# An antibody against arsenate reductase, edit by edit

Our target is arsenate reductase from Alcaligenaceae: MSFQIVGLKRCSTCVKAKKWLEAQGYEVLMIDVREQVPSAEQLTTWAAALGWDKLINKASQTWRQLDDSAKVLNSEADHIALIQAHPSVMKRPLLIYPGGFKLGFSEASYQEFVT

Our starting antibody Fv is: VH: EVQLQQSGPELVKPGASVKMSCKASGYTFTKFAMHWVKQKPGQGLEWIGYIFPKFDAIKYNEKFKGKATLTSDKSSSTAYMELSSLTSEDSAVYYCARENLFAYWGQGTLVTVSA VL: DIVMTQSPATLSVTPGDRVSLSCRASQSISDGVHWYRQKSHESPRLLIKYASESVSGIPSRFSGSGSGSDFTLSINSVEPEDVGVYYCQNGYTQPVTFGSGTKLEIK

The predicted pose of the binder on its target:
């Protein structure tokens, strides 16, 4: 499957992104991060393309509920451990497709799939 | 109607190369990945890789890197696979199959490698 | 690579029988399995997608079930035209992998 959305199955924005791509004629695999916790290798690959600061959703309730010590992220390993322990802290949807990666959903950012 | 028409059978000698084609019709060629699948006589199915023309993306099964080369011609809506350094292990039927799952298959190209 | 293990290797049945074909993935692939039938000298044909979703043009006697690592293709009442080899496919990860197949025969 060439199109994958990493996020939460019940997240309305993830569902919207999936349905938008389906309306363009694509089959899309949905990966729920609570069912399939991302590996260190996956997270490293995504962060190399997107940046750790974009990948971690500091506006999430999960982030706000962390102890201040857990919010100190000095290394790649710190970021990986945080996301693996609290997958809902990761920004969603993450679209993985042959052209690269997209974080979040908007029709503007997904416009390249229309044609 | 989606159709994938493959080139005819090939009888070739060990050490040679062969290039086969898969001409697509009934859809926008660049919009979907074209996959290639190997089937040795009386055996199962083995994925070779895909080419996705819209994104100029190519992926190979590691087993076939160096053996298979995938290309496409967008103007003729044709995907190609070249097999190099042929041995008897390369004698098989080779299918092209279009992604949104493998709902559409070509009729197969028989390659026979004979000393 | 995800290994897809199919059983039995061969299944001999009488027309009208209900049959079940097993496919096991070496690790969880959620519902990311697809099923194909290949008749002799033909290309494979997609029967079921995403473990249990129907495919347009496929007879309703074909159904699928399962999630995670254990999947089943069921044929409610086998017909003579159902002879062939059935393959399950990992569509969840790359590389794409297929099971070794179950050959369905009519007695």
């Amino acid at each position: 499957m060439s199109f994958q959305i990493v996020g939460l199955k019940r997240c309305s924005t993830c569902v919207k992104a999936k349905k938008w791509l389906e309306a363009q004629g694509y089959e899309v695999l949905m990966i729920d991060v609570r069912e399939q916790v991302p590996s260190a290798e996956q997270l490293t690959t995504w962060a190399a393309a997107l940046g750790w600061d974009k990948l971690i959703n500091k506006a999430s309730q999960t982030w706000r509920q962390l102890d201040d010590s857990a919010k100190v992220l000095n290394s790649e390993a710190d970021h990986i451990a945080l996301i693996q322990a609290h997958p809902s802290v990761m920004k969603r949807p993450l679209l993985i497709y042959p052209g690269g990666f997209k974080l979040g959903f908007s029709e503007a950012s997904y416009q390249e799939f229309v044609t | 109607e989606v159709q994938l028409q493959q080139s005819g059978p090939e009888l070739v000698k060990p050490g040679a190369s062969v290039k086969m084609s898969c001409k697509a019709s009934g859809y926008t060629f660049t919009k979907f990945a074209m996959h290639w699948v190997k089937q040795k006589p009386g055996q199962g199915l083995e994925w070779i890789g895909y080419i996705f023309p819209k994104f100029d993306a190519i992926k190979y099964n590691e087993k076939f890197k160096g053996k298979a080369t995938l290309t496409s011609d967008k103007s003729s809506s044709t995907a190609y696979m070249e097999l190099s350094s042929l041995t008897s292990e390369d004698s098989a039927v080779y299918y092209c199959a279009r992604e949104n799952l493998f709902a559409y298959w070509g009729q197969g190209t028989l390659v026979t490698v004979s000393a | 690579d995800i290994v897809m293990t199919q059983s039995p290797a061969t299944l001999s049945v009488t027309p009208g029988d209900r049959v079940s074909l097993s496919c096991r993935a070496s690790q969880s692939i959620s519902d990311g399995v697809h099923w194909y039938r290949q008749k002799s000298h033909e290309s494979p044909r997609l029967l079921i997608k995403y473990a249990s979703e129907s495919v347009s043009g496929i007879p309703s006697r074909f159904s699928g079930s399962g999630s995670g690592s254990d999947f089943t293709l069921s044929i409610n009442s086998v017909e003579p035209e159902d002879v062939g080899v059935y393959y399950c496919q990992n569509g969840y990860t790359q590389p794409v992998t297929f099971g070794s197949g179950t050959k369905l025969e009519i007695k």

At the site, the heavy chain meets target Met1 to Phe3, Gln24 to Glu27, the loop around Pro98 and the C-terminal end. The light chain reaches target Met1, Glu27, Leu29, Ile31 and Gln36. Numbering is sequential along each chain, and residues without a chain label are the target's.

Every structure and binding effect here is computed, not measured. We compare each variant with the incumbent, the best design so far.

## Variant 1

We change heavy-chain alanine 33 to glycine and light-chain aspartate 31 to asparagine. The alanine grazes Ser2; the aspartate has no lasting contact.

Should these edits be made, predicted recognition improves, and both carry forward. The glycine makes no lasting contact, the asparagine brushes Leu29 and Met30, and heavy-chain Lys54 releases Thr115. Light-chain Tyr50 gains packing on Glu27 and Leu29 and a hydrogen bond to the Val28 backbone, which may explain the improvement.

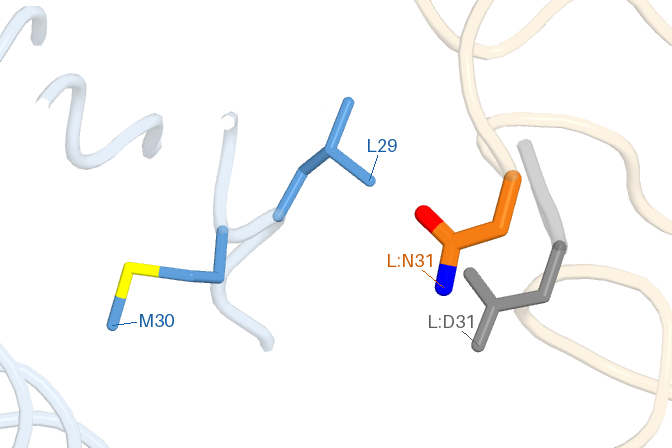
Light-chain aspartate 31 (old, gray) to asparagine (new, orange), beside target Leu29 and Met30 (blue). Each close-up shows one of several predicted models, with close polar atoms joined by dashes; the text goes by what most predictions agree on, which may be fewer bonds.

## Variant 2

Next come heavy-chain alanine 57 to phenylalanine and light-chain serine 30 to tyrosine. The alanine rests on Pro98; the serine's backbone hydrogen-bonds to Gln36.

The modelled hold loosens. The rings lie against those same partners, but light-chain positions 28 and 30 lose their bonds to Gln36, perhaps through crowding.

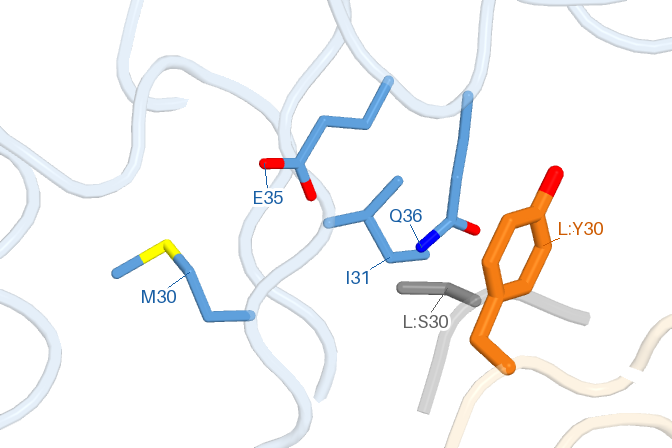
Light-chain serine 30 to tyrosine, near Ile31, Glu35 and Gln36.

## Variant 3

We take heavy-chain lysine 31 to valine, light-chain asparagine 31 to lysine and light-chain tyrosine 92 to threonine. The original lysine bonds to Tyr26 and the Gln24 backbone; the asparagine only brushes the target. The tyrosine packs against Leu29, Ile31 and Gln36 and bonds to Gln4 and Gln42.

Predicted engagement is far worse than the incumbent's. Valine loses Gln24, and neither light-chain replacement keeps steady contact. Threonine probably cannot span the tyrosine's patch.

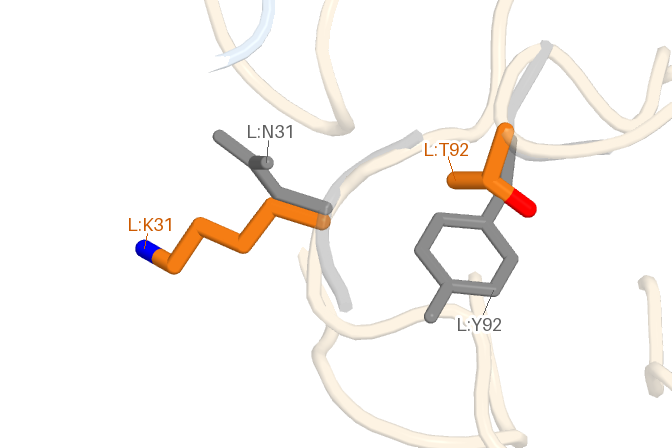
Light-chain tyrosine 92 to threonine and asparagine 31 to lysine, with the old binder overlaid on the new pose and no target residue close enough to draw.

## Variant 4

Now we change heavy-chain phenylalanine 52 to asparagine and lysine 54 to arginine. The ring lies against Phe3 and Pro98; the lysine bonds to the Glu112 backbone.

Predicted recognition deteriorates sharply. No reliable pose emerges, so contacts cannot explain why, though asparagine seems ill-suited to this nonpolar patch.

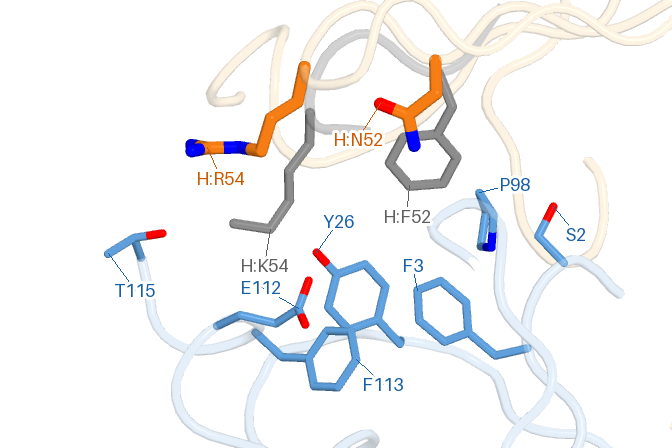
Heavy-chain phenylalanine 52 to asparagine and lysine 54 to arginine, overlaid on the earlier pose near Phe3, Pro98 and Glu112.

## Variant 5

Here we pair heavy-chain phenylalanine 52 to isoleucine with alanine 57 to phenylalanine. Both original residues touch Pro98.

The computed hold loosens greatly, again without a trustworthy pose. Isoleucine is nonpolar too, so a flat ring may matter, although the second edit clouds that reading.

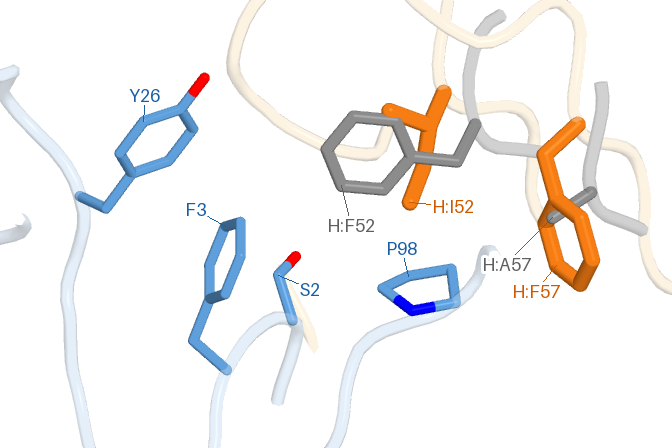
Heavy-chain phenylalanine 52 to isoleucine and alanine 57 to phenylalanine, near Phe3 and Pro98.

## Variant 6

We try heavy-chain lysine 31 to arginine and phenylalanine 32 to tryptophan. The lysine holds Gln24 and Tyr26; the ring covers Gly25 and Tyr26.

The target is engaged far worse in the prediction. Tryptophan keeps both partners, while arginine trades Tyr26 for Thr115. Light-chain Tyr50 loses its Val28 bond, suggesting that added bulk shifts the whole antibody.

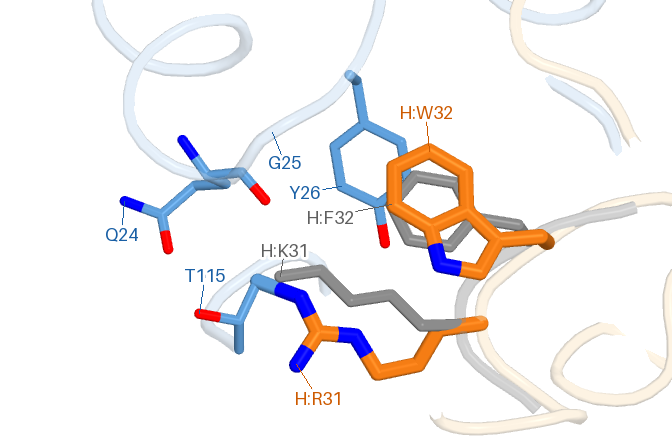
Heavy-chain lysine 31 to arginine and phenylalanine 32 to tryptophan, beside Gln24, Gly25 and Tyr26.

## Variant 7

The edits are heavy-chain phenylalanine 32 to tyrosine, light-chain isoleucine 29 to methionine and light-chain tyrosine 92 to phenylalanine. The originals respectively cover Gly25 and Tyr26, graze Gln36, and span the Ile31 patch.

Predicted recognition continues essentially unaltered, and the incumbent stays. The new tyrosine bonds to the Gly25 backbone, and methionine still grazes Gln36. Phenylalanine gives up Gln42 and Leu29 but keeps Gln4, Ile31 and Gln36, so the ring may matter more than the hydroxyl.

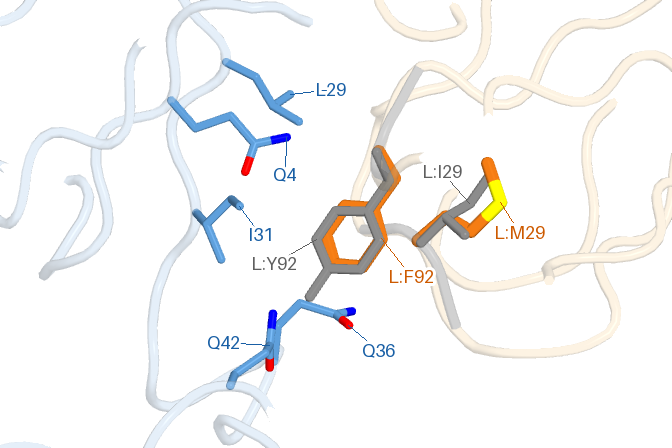
Light-chain tyrosine 92 to phenylalanine and isoleucine 29 to methionine, near Ile31, Gln36 and Gln42.

## Variant 8

We combine heavy-chain lysine 31 to arginine with phenylalanine 102 to leucine. The lysine bonds to Gln24 and Tyr26; the phenylalanine has no steady target contact.

The modelled hold loosens. Leucine stays uninvolved, and arginine merely skims Tyr26 and the C-terminal end. Positive charge alone apparently cannot reproduce lysine's fit.

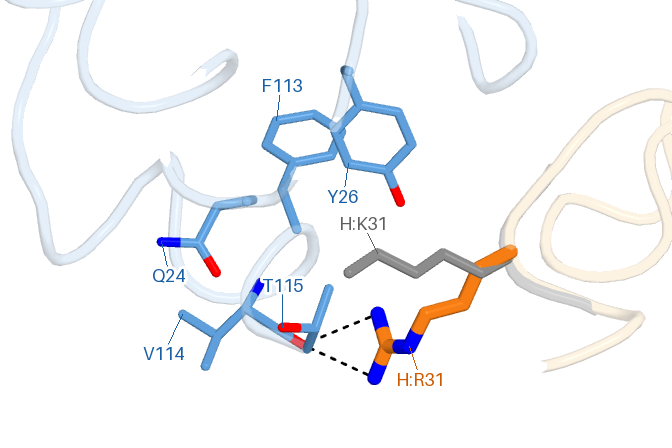
Heavy-chain lysine 31 to arginine, near Tyr26, Val114 and Thr115.

## Variant 9

We change heavy-chain lysine 31 to threonine and light-chain glycine 91 to tyrosine. The lysine reaches Gln24; the glycine lightly touches Met1, Gln4 and Leu29.

Predicted engagement falls below the incumbent's. Threonine, probably too short, misses Gln24. The new ring settles on Met1, and heavy-chain Glu99 loses part of its grip on neighbouring Ser2.

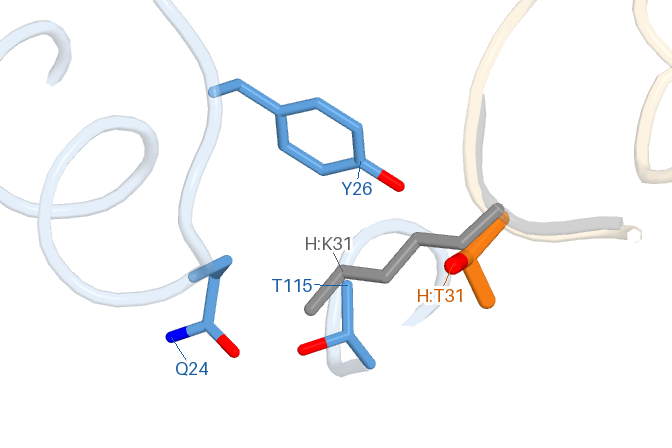
Heavy-chain lysine 31 to threonine, near Gln24, Tyr26 and Thr115.

## Variant 10

Now come heavy-chain asparagine 100 to arginine, heavy-chain leucine 101 to lysine and light-chain histidine 34 to leucine. The asparagine bonds to the Gly25 and Glu27 backbones, the leucine contacts Met1 and Glu27, and the histidine grazes Met1.

Predicted recognition deteriorates severely, leaving no dependable pose. Although Glu27 is acidic, two long cations may not fit where backbone bonding and close packing served.

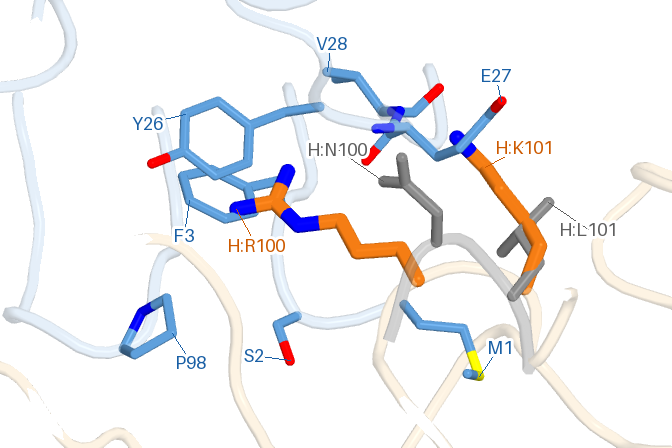
Heavy-chain asparagine 100 to arginine and leucine 101 to lysine, overlaid on the earlier pose near Met1 and Glu27.

## Variant 11

We pair heavy-chain phenylalanine 52 to asparagine with light-chain serine 28 to asparagine. The ring meets Phe3 and Pro98; the serine bonds to Gln36.

The computed hold loosens dramatically, and the pose is uncertain. Losing the ring, as in variants 4 and 5, is the likeliest cause.

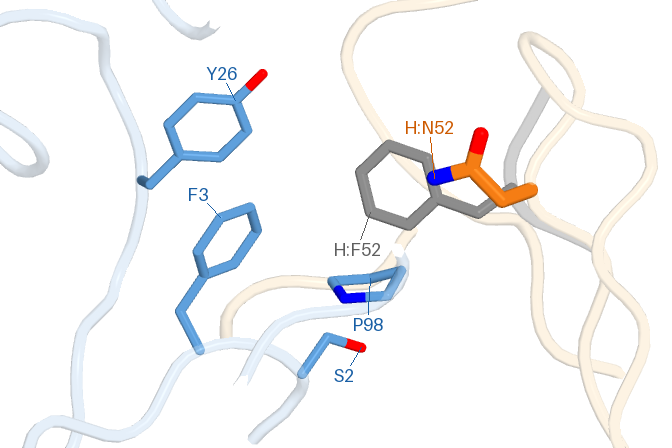
Heavy-chain phenylalanine 52 to asparagine, overlaid on the earlier pose near Phe3 and Pro98.

## Variant 12

We take heavy-chain phenylalanine 102 to serine and light-chain tyrosine 92 to arginine. Only the tyrosine steadily touches the target, around Ile31.

Modelled engagement is worse than the incumbent's. Arginine retains just a bond to Gln36, presumably lacking the ring's broad nonpolar face. Serine stays out of contact, while heavy-chain Phe32 leaves Gly25 and Tyr26.

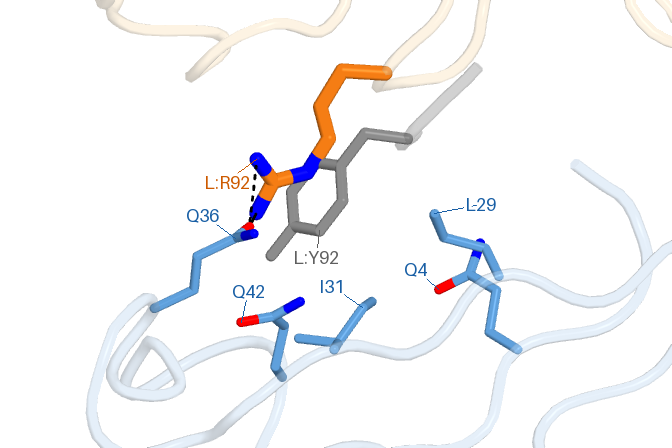
Light-chain tyrosine 92 to arginine, near Leu29, Ile31 and Gln36.

## Variant 13

The edits are heavy-chain threonine 30 to alanine, heavy-chain proline 53 to leucine and light-chain serine 54 to leucine. None of the originals steadily touches the target.

Predicted recognition improves, and all three carry forward. The replacements make no lasting contact either, and heavy-chain Ala57 leaves Pro98. Contacts don't explain this gain; altered loop shape is one possibility.

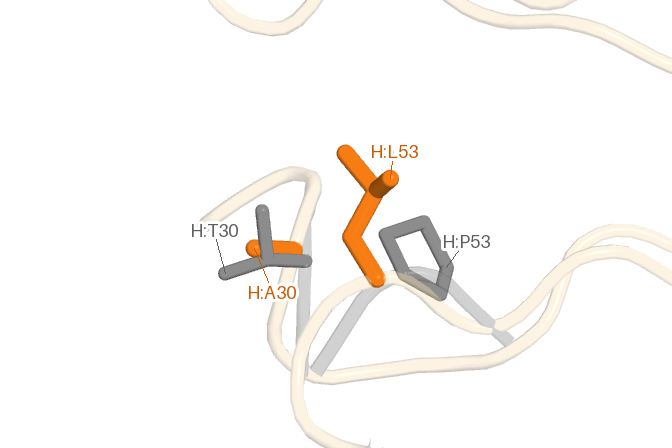
Heavy-chain threonine 30 to alanine and proline 53 to leucine, with no target residue close enough to draw.

## Variant 14

We change heavy-chain lysine 31 to arginine, light-chain serine 30 to glycine and light-chain tyrosine 92 to leucine. The lysine holds Gln24 and Tyr26, the serine Gln36, and the tyrosine Gln4, Ile31, Gln36 and Gln42.

The modelled hold loosens against our new incumbent. Arginine keeps the hydrogen bonds but stops packing on Tyr26. Glycine only skims Gln36, and leucine loses Gln36 and Gln42. Thinner contact around Gln36 probably contributes.

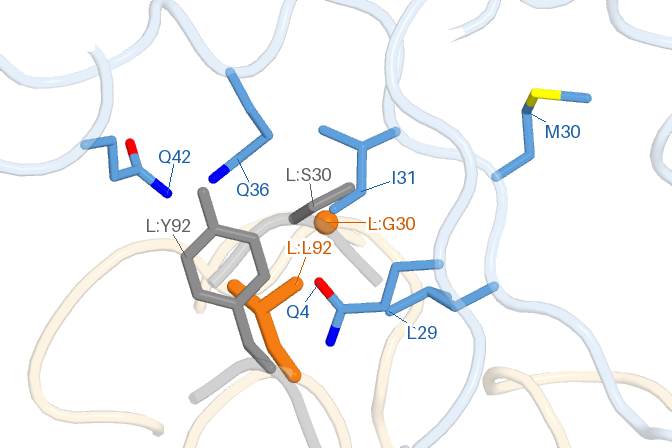
Light-chain tyrosine 92 to leucine and serine 30 to glycine, near Ile31, Gln36 and Gln42.

## Variant 15

We try heavy-chain phenylalanine 52 to leucine, light-chain isoleucine 29 to serine and light-chain lysine 49 to arginine. The ring rests on Pro98, the isoleucine grazes Gln36, and the lysine packs and forms a salt bridge with Glu27.

Predicted engagement is far worse than the incumbent's. All three keep their partners, though arginine retains only the salt bridge. Heavy-chain contacts with Ser2, Tyr26 and Phe113 thin out, so the ring may help seat the whole chain.

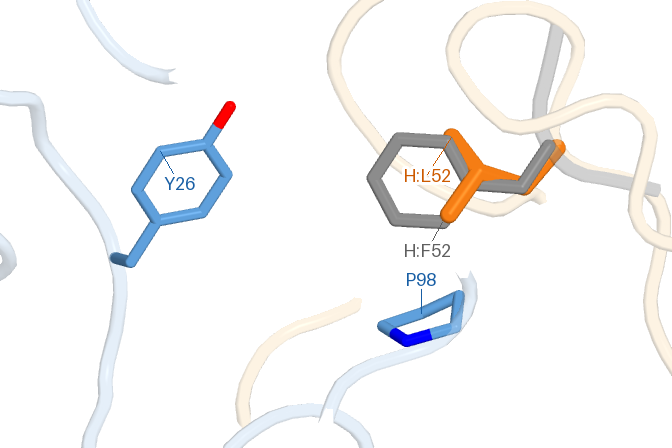
Heavy-chain phenylalanine 52 to leucine, near Tyr26 and Pro98.

## What this target wants

Our best design is variant 13, which includes the edits of variant 1: VH: EVQLQQSGPELVKPGASVKMSCKASGYTFAKFGMHWVKQKPGQGLEWIGYIFLKFDAIKYNEKFKGKATLTSDKSSSTAYMELSSLTSEDSAVYYCARENLFAYWGQGTLVTVSA VL: DIVMTQSPATLSVTPGDRVSLSCRASQSISNGVHWYRQKSHESPRLLIKYASELVSGIPSRFSGSGSGSDFTLSINSVEPEDVGVYYCQNGYTQPVTFGSGTKLEIK

It is predicted to bind far better than the start, with a confidently modelled interface.

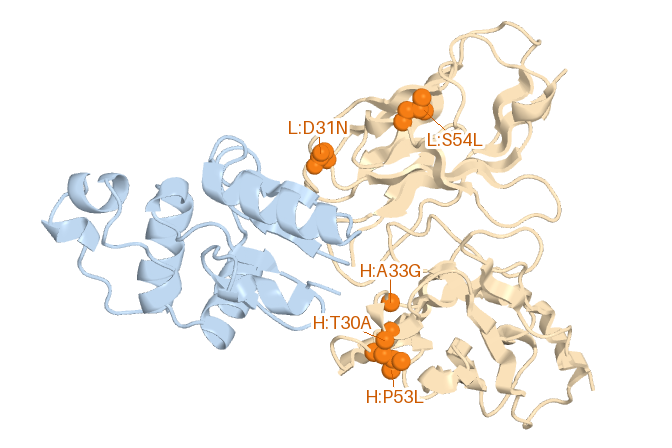
The final complex, target pale blue and binder pale orange, with side chains that differ from the start as orange spheres.

Since edits always come in groups, our lessons about single positions are inferences. The predictions favor phenylalanine at heavy-chain 52 against Pro98, a ring at light-chain 92 over Ile31 and Gln36, and lysine at heavy-chain 31 beside Gln24 and Tyr26. Heavy-chain 32 accepts phenylalanine or tyrosine, and the unedited heavy-chain Phe55 covers Phe3, Pro98 and Phe113.

They also favor keeping the polar network: light-chain serines 28 and 30 at Gln36, heavy-chain Glu99 at Ser2, and heavy-chain Asn100 with light-chain Lys49 and Tyr50 around Glu27.

They argue against nonaromatic replacements for those rings, long cations at heavy-chain 100 and 101, and extra bulk at heavy-chain 57 or light-chain 30 and 91. What they reward is leaving the main contacts in place and editing the residues around them.